The target is a phosphoglycerate/bisphosphoglycerate mutase from Acetobacter orientalis. Its binding site is formed mostly by helices and loops, and combines hydrophobic side chains with several arginines and a few acidic residues.

Target sequence: MNSIKPTPPIRLVCFAAPLPPEVKQGCFPAAEARVSVKNIEEILDYTNHFYAAEHIILAPDVHIDPPPLSAALAPLTEPALHDRCHGLWHGQNLRSVPQEALARYVREEDFAPPEGETGHQFQARISTWLLQATLHGCTLVVARPPVVRALAVHALGGQSTLTHHLDSEPETATILTHHAGHWRVRQYGARV

The starting design is an 86-residue minibinder: MERIIKAIKEYGDDDISDEGAELAVKKFLASLFPGVDADQVVIKSASYDSSTFTATVKFEVHGAEVTEHEETFSIFQVIFHHIYVN

Computed backbone of the complex, before any changes:
């Protein structure tokens, strides 16, 4: 029909997965590793205090084990929600890449590791997914911390540089709502 | 801690303050423990080897009880952790 009809609200509860073990050891995320989320029922209980969870969308580099008790909440894997691609730097210790390149990675939104994504490209990928997704009701999104932050950056109408003004704490929840063409951040980075 | 802070600023985000760099260290150390926040981490002593970019920090974690810890880590672990979560 047309945009005159009210659209139902969309609610995203975004859970930032635990910090990858290799990142704790000063390495870029590994290309093939998946981070485990072991407390999905606690996350669902938290979500349900705000909205009834109807769907779970899962980033491909995260897995939920044990799975949700409800078969109706079986996660759907969404390839577009993977972490920033680090290309040839995947799994490498930060000390093994040129220090000048690391400085650019930190400071420049147009720098990409070889065969990787720039900060701008990463933000654009997440923003594009959200713009094209057919979301309805309340969806729990489980993804790595930089992805959760990128979703919030999009909701705030920001560009990739807004990332530098937001923390993305692992094992926290961020709540985004969409009403009549406008996103709002209802909650950011709350402990579950 | 001053030498560690200087190294983090030199090799990481130049716009970060001394207080921000120290917070980045505390956030990294807290991440090694389930459910610990940076404000529960109290640094007691620190040393830094610039030839290996390696820090050794003795610290306390203030939860229900105060526990003592010592960790050795690369400043690049702190820098990437900071970028990844901040």
């Amino acid at each position: 029909m047309n945009s005159i009809k009210p659209t139902p609200p969309i609610r995203l509860v975004c859970f930032a997965a635990p910090l990858p073990p290799e990142v704790k050891q000063g390495c870029f995320p590994a290309a093939e590793a998946r981070v485990s989320v072991k407390n999905i029922e606690e996350i669902l209980d938290y979500t349900n205090h705000f909205y009834a969870a109807e769907h779970i969308i899962l980033a491909p580099d995260v897995h939920i084990d044990p799975p949700p008790l409800s078969a109706a909440l079986a996660p759907l894997t969404e390839p577009a929600l993977h972490d920033r691609c680090h290309g040839l730097w995947h799994g490498q210790n930060l000390r093994s890449v040129p220090q000048e390149a690391l400085a650019r990675y930190v400071r420049e939104e147009d720098f990409a590791p070889p065969e990787g994504e720039t900060g701008h490209q990463f933000q654009a990928r997440i923003s594009t997914w959200l713009l094209q997704a057919t979301l309805h009701g309340c969806t729990l999104v489980v993804a790595r911390p930089p992805v959760v932050r990128a979703l919030a950056v999009h909701a705030l109408g920001g560009q990739s540089t807004l990332t530098h003004h937001l923390d993305s704490e692992p094992e926290t929840a961020t709540i985004l709502t969409h009403h009549a063409g406008h996103w709002r951040v209802r909650q950011y980075g709350a402990r579950v | 801690m001053e030498r560690i802070i200087k190294a983090i600023k030199e090799y990481g985000d130049d716009d970060i303050s001394d207080e921000g760099a120290e917070l980045a260290v505390k956030k990294f150390l807290a991440s090694l423990f389930p459910g610990v926040d940076a404000d529960q981490v109290v640094i007691k002593s620190a040393s830094y080897d610039s030839s290996t970019f390696t820090a050794t920090v003795k610290f306390e974690v203030h939860g229900a009880e105060v526990t003592e810890h010592e960790e050795t880590f690369s400043i690049f672990q702190v820098i990437f952790h900071h970028i990844y979560v901040n």

All structures and effects on binding described here come from computation, not experiment. At the start, the binder meets the site mainly through its third helix, from Phe76 to Val85, with salt bridges contributed from elsewhere in the chain. Every swap is made in the binder, and each variant is compared with the working design, the best one up to that point.

The swap F28E, in the second helix, ranks worse. Binder Phe28 only grazes target Lys24, and the glutamate variant cannot be placed reliably on the target. So faint a contact explains little, although the ring may help support the binder's own fold.

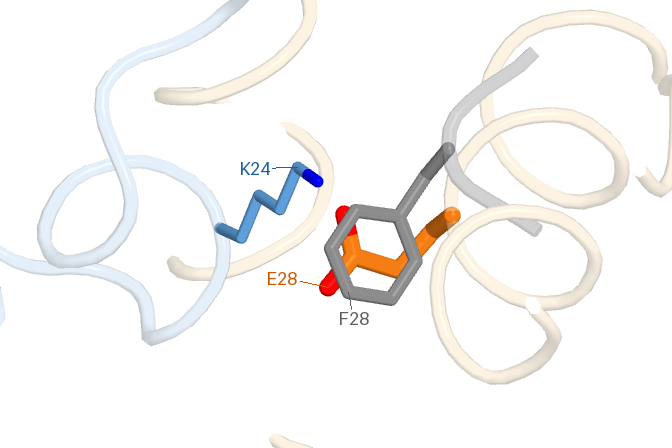
F28E beside target Lys24, with the old side chain in gray, the new one in orange and the target in blue. In every panel, a dashed line is a polar contact in that particular model; the text follows the consensus of the predictions, so the two can differ.

Together, F53L, F76R and Y84F rank far worse. Binder Phe53, in the second strand, has no stable contact, but Phe76 rests against target Leu94 and Arg95, and binder Tyr84 lies among hydrophobic residues while hydrogen bonding to target Asp83. The variant's position is uncertain. Removing the tyrosine hydroxyl and bringing a positive charge near target Arg95 are both plausible costs.

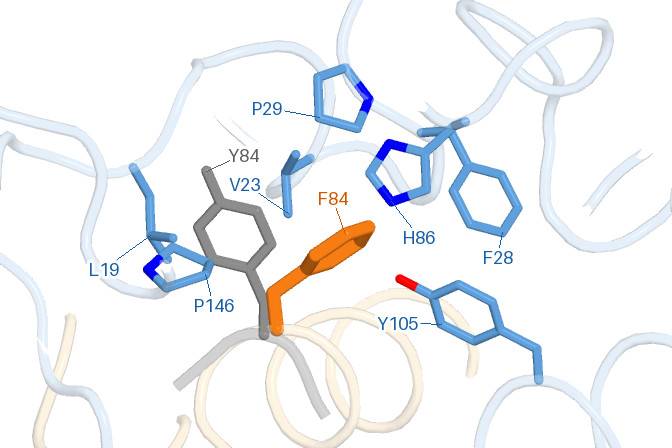
Y84F among target Leu19, Val23, Phe28, Pro29, His86, Tyr105 and Pro146.

For I83N, in the third helix, the predicted effect is negative. Binder Ile83 lies against target Tyr105 and Val106, and no dependable complex emerges with asparagine. A polar amide is probably a poor partner for this nonpolar patch.

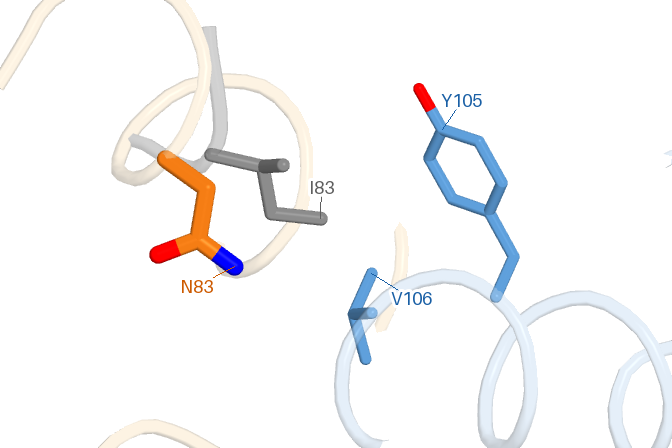
I83N next to target Tyr105 and Val106.

A variant combining K27L and F28V in the second helix with V36Y in a loop ranks worse. Leucine cannot keep the salt bridge from binder Lys27 to target Asp167, while the other two original residues only brush target Lys24 and Arg191. The lost charge may matter, but the variant's placement is unresolved and the swaps cannot be separated.

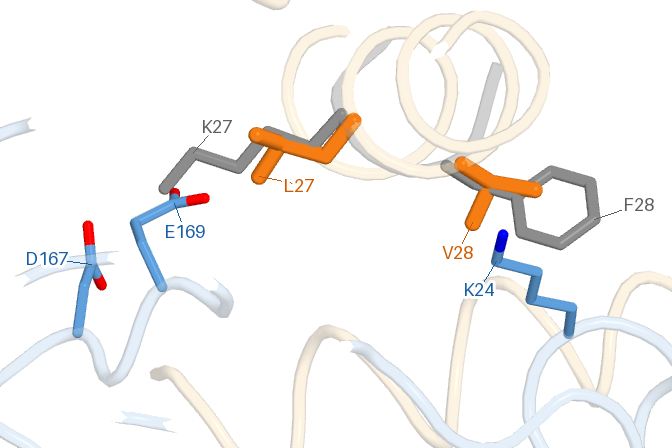
K27L and F28V laid onto the earlier design's pose, near target Lys24, Asp167 and Glu169.

D13N, Y84V and V85I have a negative predicted effect as a group. In the working design, loop residue Asp13 touches target Val106, and binder Val85 meets target Ser168 and Pro170. The new contacts cannot be assigned with confidence, but valine at binder position 84 has neither the reach nor the hydroxyl of tyrosine, which makes it a likely contributor.

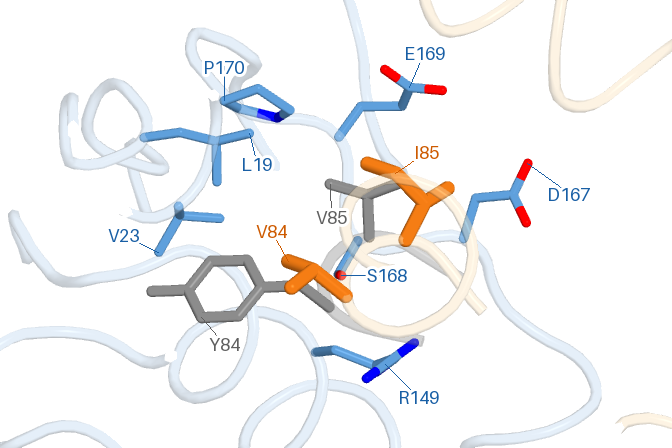
Y84V and V85I with target Leu19, Val23, Arg149 and Asp167 through Pro170.

Pairing I79Y with Y84N gives a variant that ranks far worse. Binder Ile79, in the third helix, has no consistent partner on the target, whereas Tyr84 fits against target Leu19, Pro20, Val23, Pro145 and Pro146. Asparagine would presumably leave much of that surface uncovered, though no reliable model confirms this and the added bulk at position 79 could also hurt.

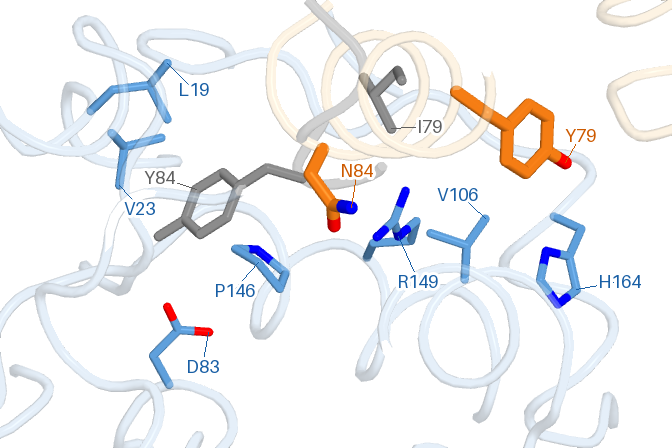
Y84N and I79Y with target residues including Leu19, Val23, Asp83, Val106 and Pro146.

With D14P and N86F, both in loops, the design ranks better. Binder position 14 trades a salt bridge with target Arg107 for packing against it. At the chain end, position 86 gives up a backbone hydrogen bond to target Arg149 and lies against Asp167 and Glu169. Nearby, binder Phe80 gains target Gly26 and Cys27 and loses Pro29. Proline may stiffen its loop, but neither swap is tested alone. Both enter the working design.

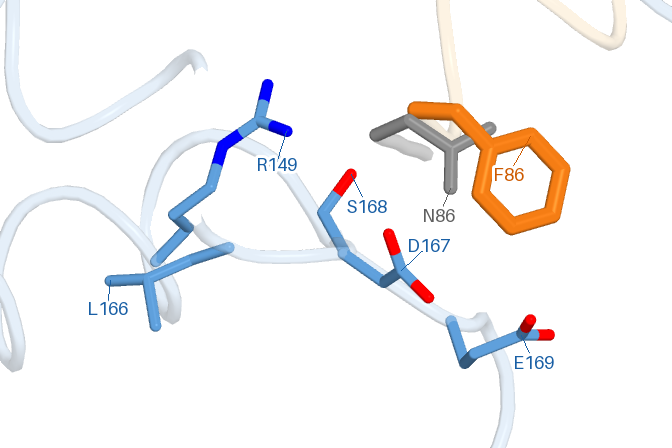
N86F beside target Arg149 and Leu166 through Glu169.

The predicted effect of D15E with F80L is positive. In its loop, binder Glu15 retains the salt bridge that aspartate makes with target Arg107 and adds packing, plausibly through its extra methylene. Binder Leu80 keeps target Val23, Gly26, Cys27 and Phe28 but lets go of Leu94, so an aromatic ring seems unnecessary here. The pair is carried forward.

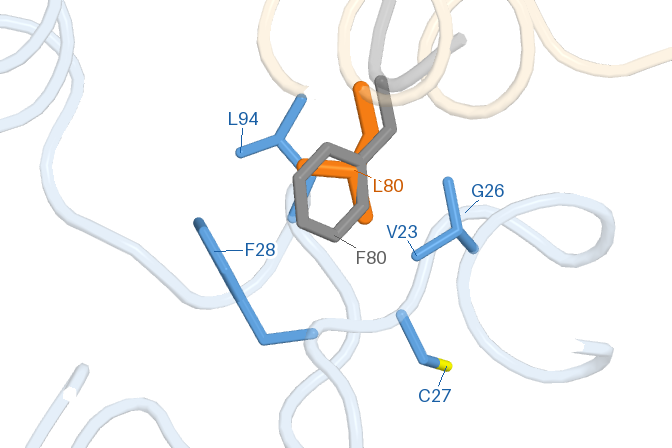
F80L among target Val23, Gly26, Cys27, Phe28 and Leu94.

On its own, F86G ranks better. The binder's terminal phenylalanine lies against target Asp167 and Glu169, whereas glycine scarcely reaches Asp167. A hydrophobic ring may be a poor neighbor for these acidic residues, which also cautions against crediting it for the earlier gain. Gly86 joins the working design.

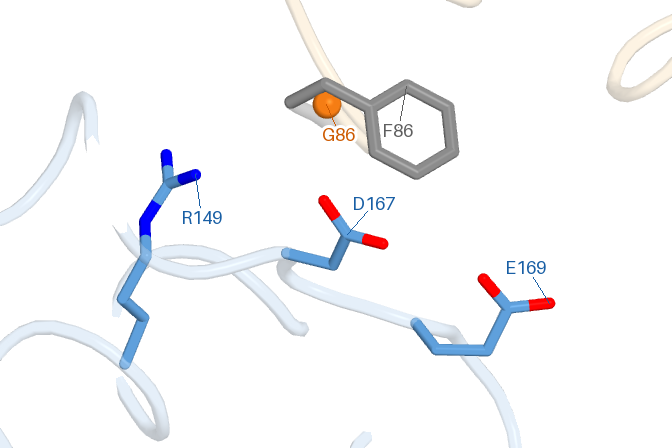
F86G near target Arg149, Asp167 and Glu169.

The variant carrying E15F, F76R and Y84H ranks far worse. Binder Phe15 still touches target Arg107, and binder Arg76 still meets target Leu94 and Arg95. Histidine at position 84 contacts target Val23 and Phe28 but loses Leu19, Pro20, Pro145, Pro146 and the hydrogen bond to Asp83. That is the likeliest cause, although the binder's backbone bonds to target Arg191 also disappear.

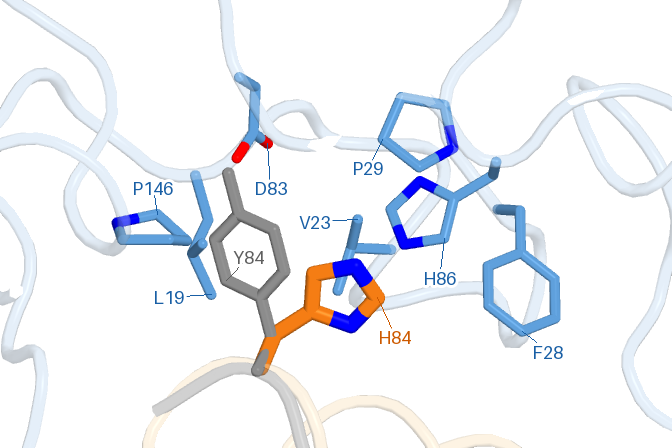
Y84H with target residues including Leu19, Val23, Phe28, Asp83 and Pro146.

For K27I with Y84I, the predicted effect is strongly negative. The swaps remove the groups that bond to target Asp167 and Asp83, respectively, and the complex can no longer be modelled confidently. Hydrophobic character alone appears insufficient at one or both positions.

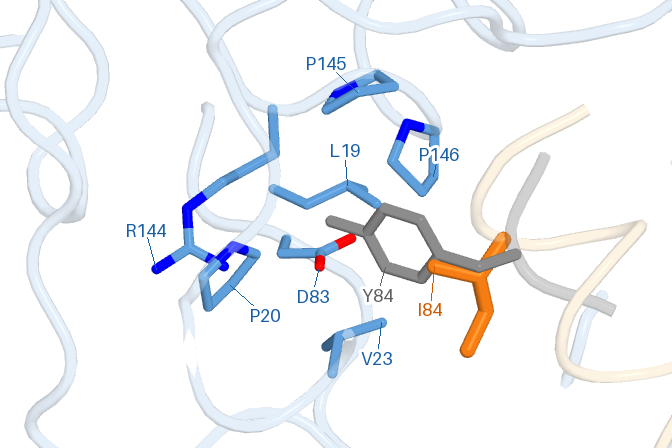
Y84I among target Leu19, Pro20, Val23, Asp83 and Arg144 through Pro146.

Y11W, F53D and I79G together rank better. In the first helix, binder Trp11 keeps tyrosine's contact with target Gln99 and also reaches Arg95. Binder Asp53 and Gly79 largely withdraw from target Arg95 and Leu94, which their predecessors touch by this stage. Meanwhile, binder Leu80 and Ile83 gain target Leu94, and binder Pro14 gains target Ala103. The smaller residues may let their neighbors settle closer, though no single swap can be credited. All three are kept.

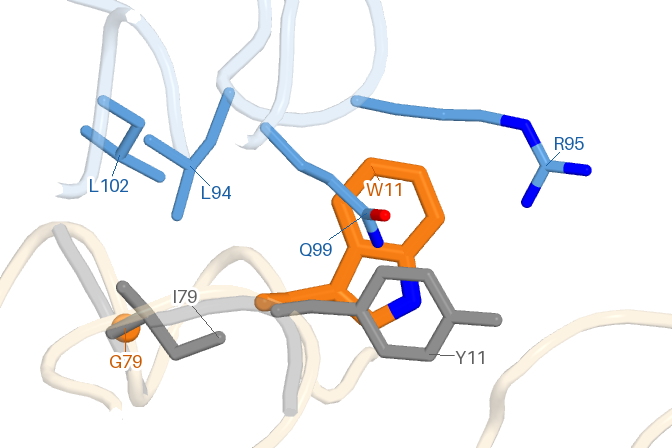
Y11W and I79G near target Leu94, Arg95, Gln99 and Leu102.

Introducing F76Y, L80A and V85M has a negative predicted effect. Binder Tyr76 retains its partners, and Met85 keeps the packing of valine, but Ala80 falls short of target Val23, Cys27 and Phe28. Binder Tyr84 also loses its backbone hydrogen bond to target Ser168. An underfilled space at position 80 is a reasonable, though unisolated, explanation.

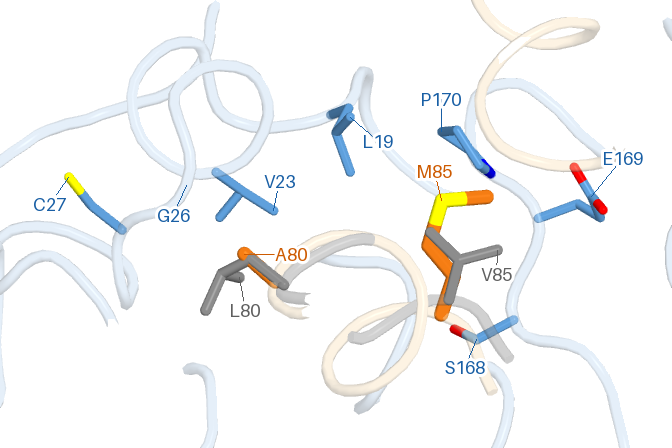
V85M and L80A with target Leu19, Val23, Gly26, Cys27 and Ser168 through Pro170.

Q77T combined with L80Y ranks far worse. Binder Thr77 preserves glutamine's hydrogen bond to the backbone of target Lys24, and binder Tyr80 adds target Pro29 to the contacts of leucine. However, binder Tyr84 stops packing against target Pro29 and Asp83, and binder Val85 loses target Pro170. The larger ring may crowd the end of the helix out of position.

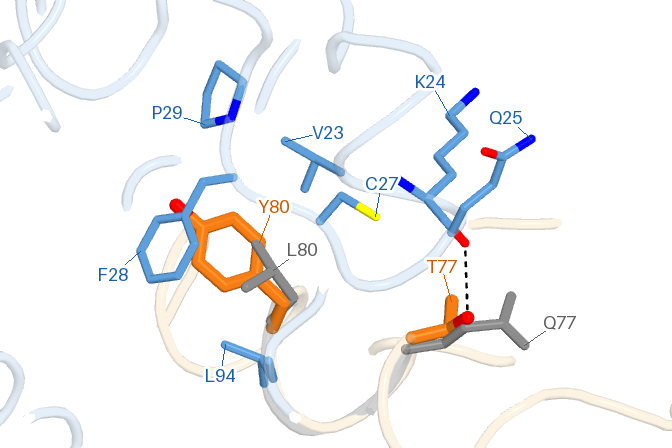
L80Y and Q77T with target residues including Val23, Lys24, Phe28, Pro29 and Leu94.

W11F leaves the ranking about the same. Tryptophan rests on target Arg95 and Gln99, while phenylalanine only skims Leu94, Gln99 and Leu102. The tryptophan contacts therefore seem to contribute little, and may not explain the gain that accompanies Y11W. The working design retains Trp11.

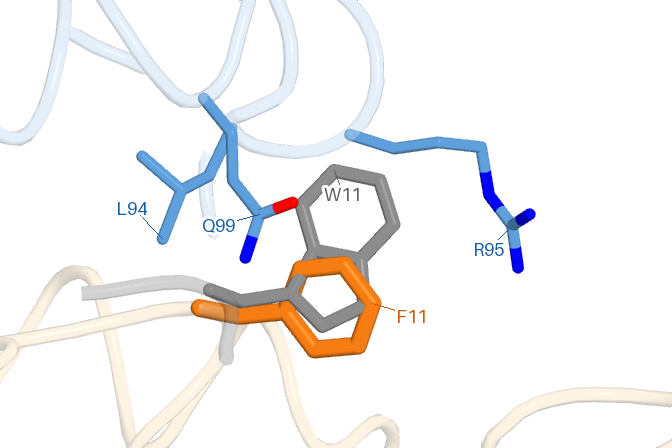
W11F beside target Leu94, Arg95 and Gln99.

With F76Y and V85Y, the predicted effect is strongly negative. Binder Tyr76 again keeps target Leu94 and Arg95. Binder Tyr85 holds the backbone pairing with target Ser168 and exchanges Glu169 for Pro145, but binder Ile83, Tyr84 and Gly35 lose target Val106, Leu19 and Arg191, respectively. Bulk at position 85 may displace the binder, although a cost from F76Y cannot be excluded.

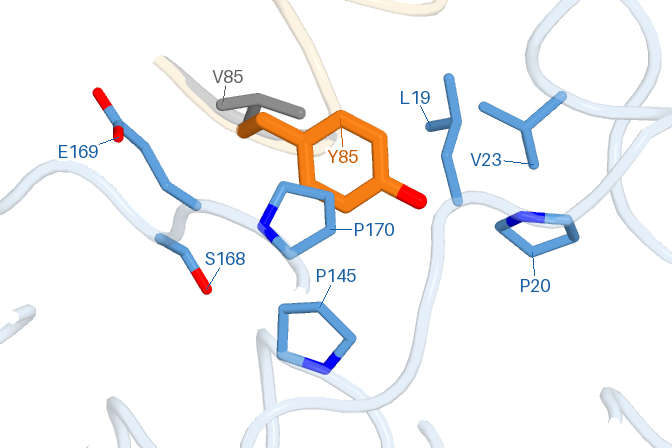
V85Y among target Leu19, Pro20, Val23, Pro145 and Ser168 through Pro170.

The best design overall carries Y11W, D14P, D15E, F53D, I79G, F80L and N86G. It ranks far better than the start, and its interface is predicted with confidence.

Final sequence: MERIIKAIKEWGDPEISDEGAELAVKKFLASLFPGVDADQVVIKSASYDSSTDTATVKFEVHGAEVTEHEETFSIFQVGLHHIYVG

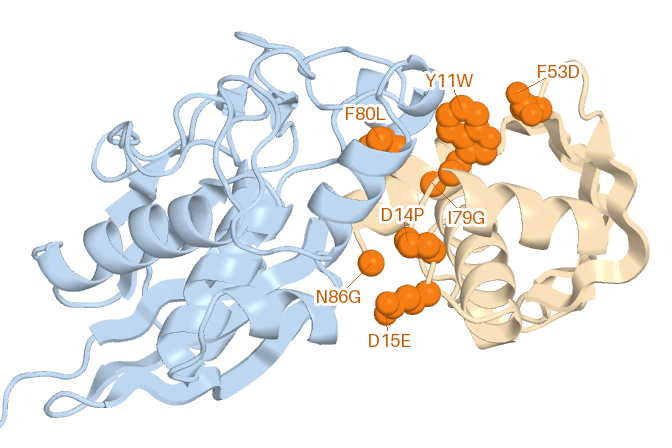
The final complex, with the target in pale blue, the binder in pale orange and side chains that differ from the start as orange spheres.

Against this target, the predictions favor a binder whose third helix presents closely fitted hydrophobic side chains. Its center is Tyr84, which covers target Leu19, Val23 and nearby prolines while hydrogen bonding to Asp83. Every variant replacing it ranks worse, though always in company with other swaps. Around it, the favored binder residues are Leu80 against target Val23 and Phe28, Ile83 against target Tyr105 and Val106, and a compact Val85 whose backbone pairs with target Ser168. Binder Phe76 covers target Leu94 and Arg95, and binder Gln77 bonds to the backbone of target Lys24.

At the edges, the favored design matches charges, with binder Glu15, Lys27 and Asp37 facing target Arg107, Asp167 and Arg191, respectively. Binder position 11 accepts tryptophan or phenylalanine, and position 86 does better with glycine than with phenylalanine. The predictions argue against a polar amide at binder position 83 and an acid at 28. Less directly, they also discourage replacing Tyr84, putting alanine or tyrosine at 80, or enlarging the side chain at 85.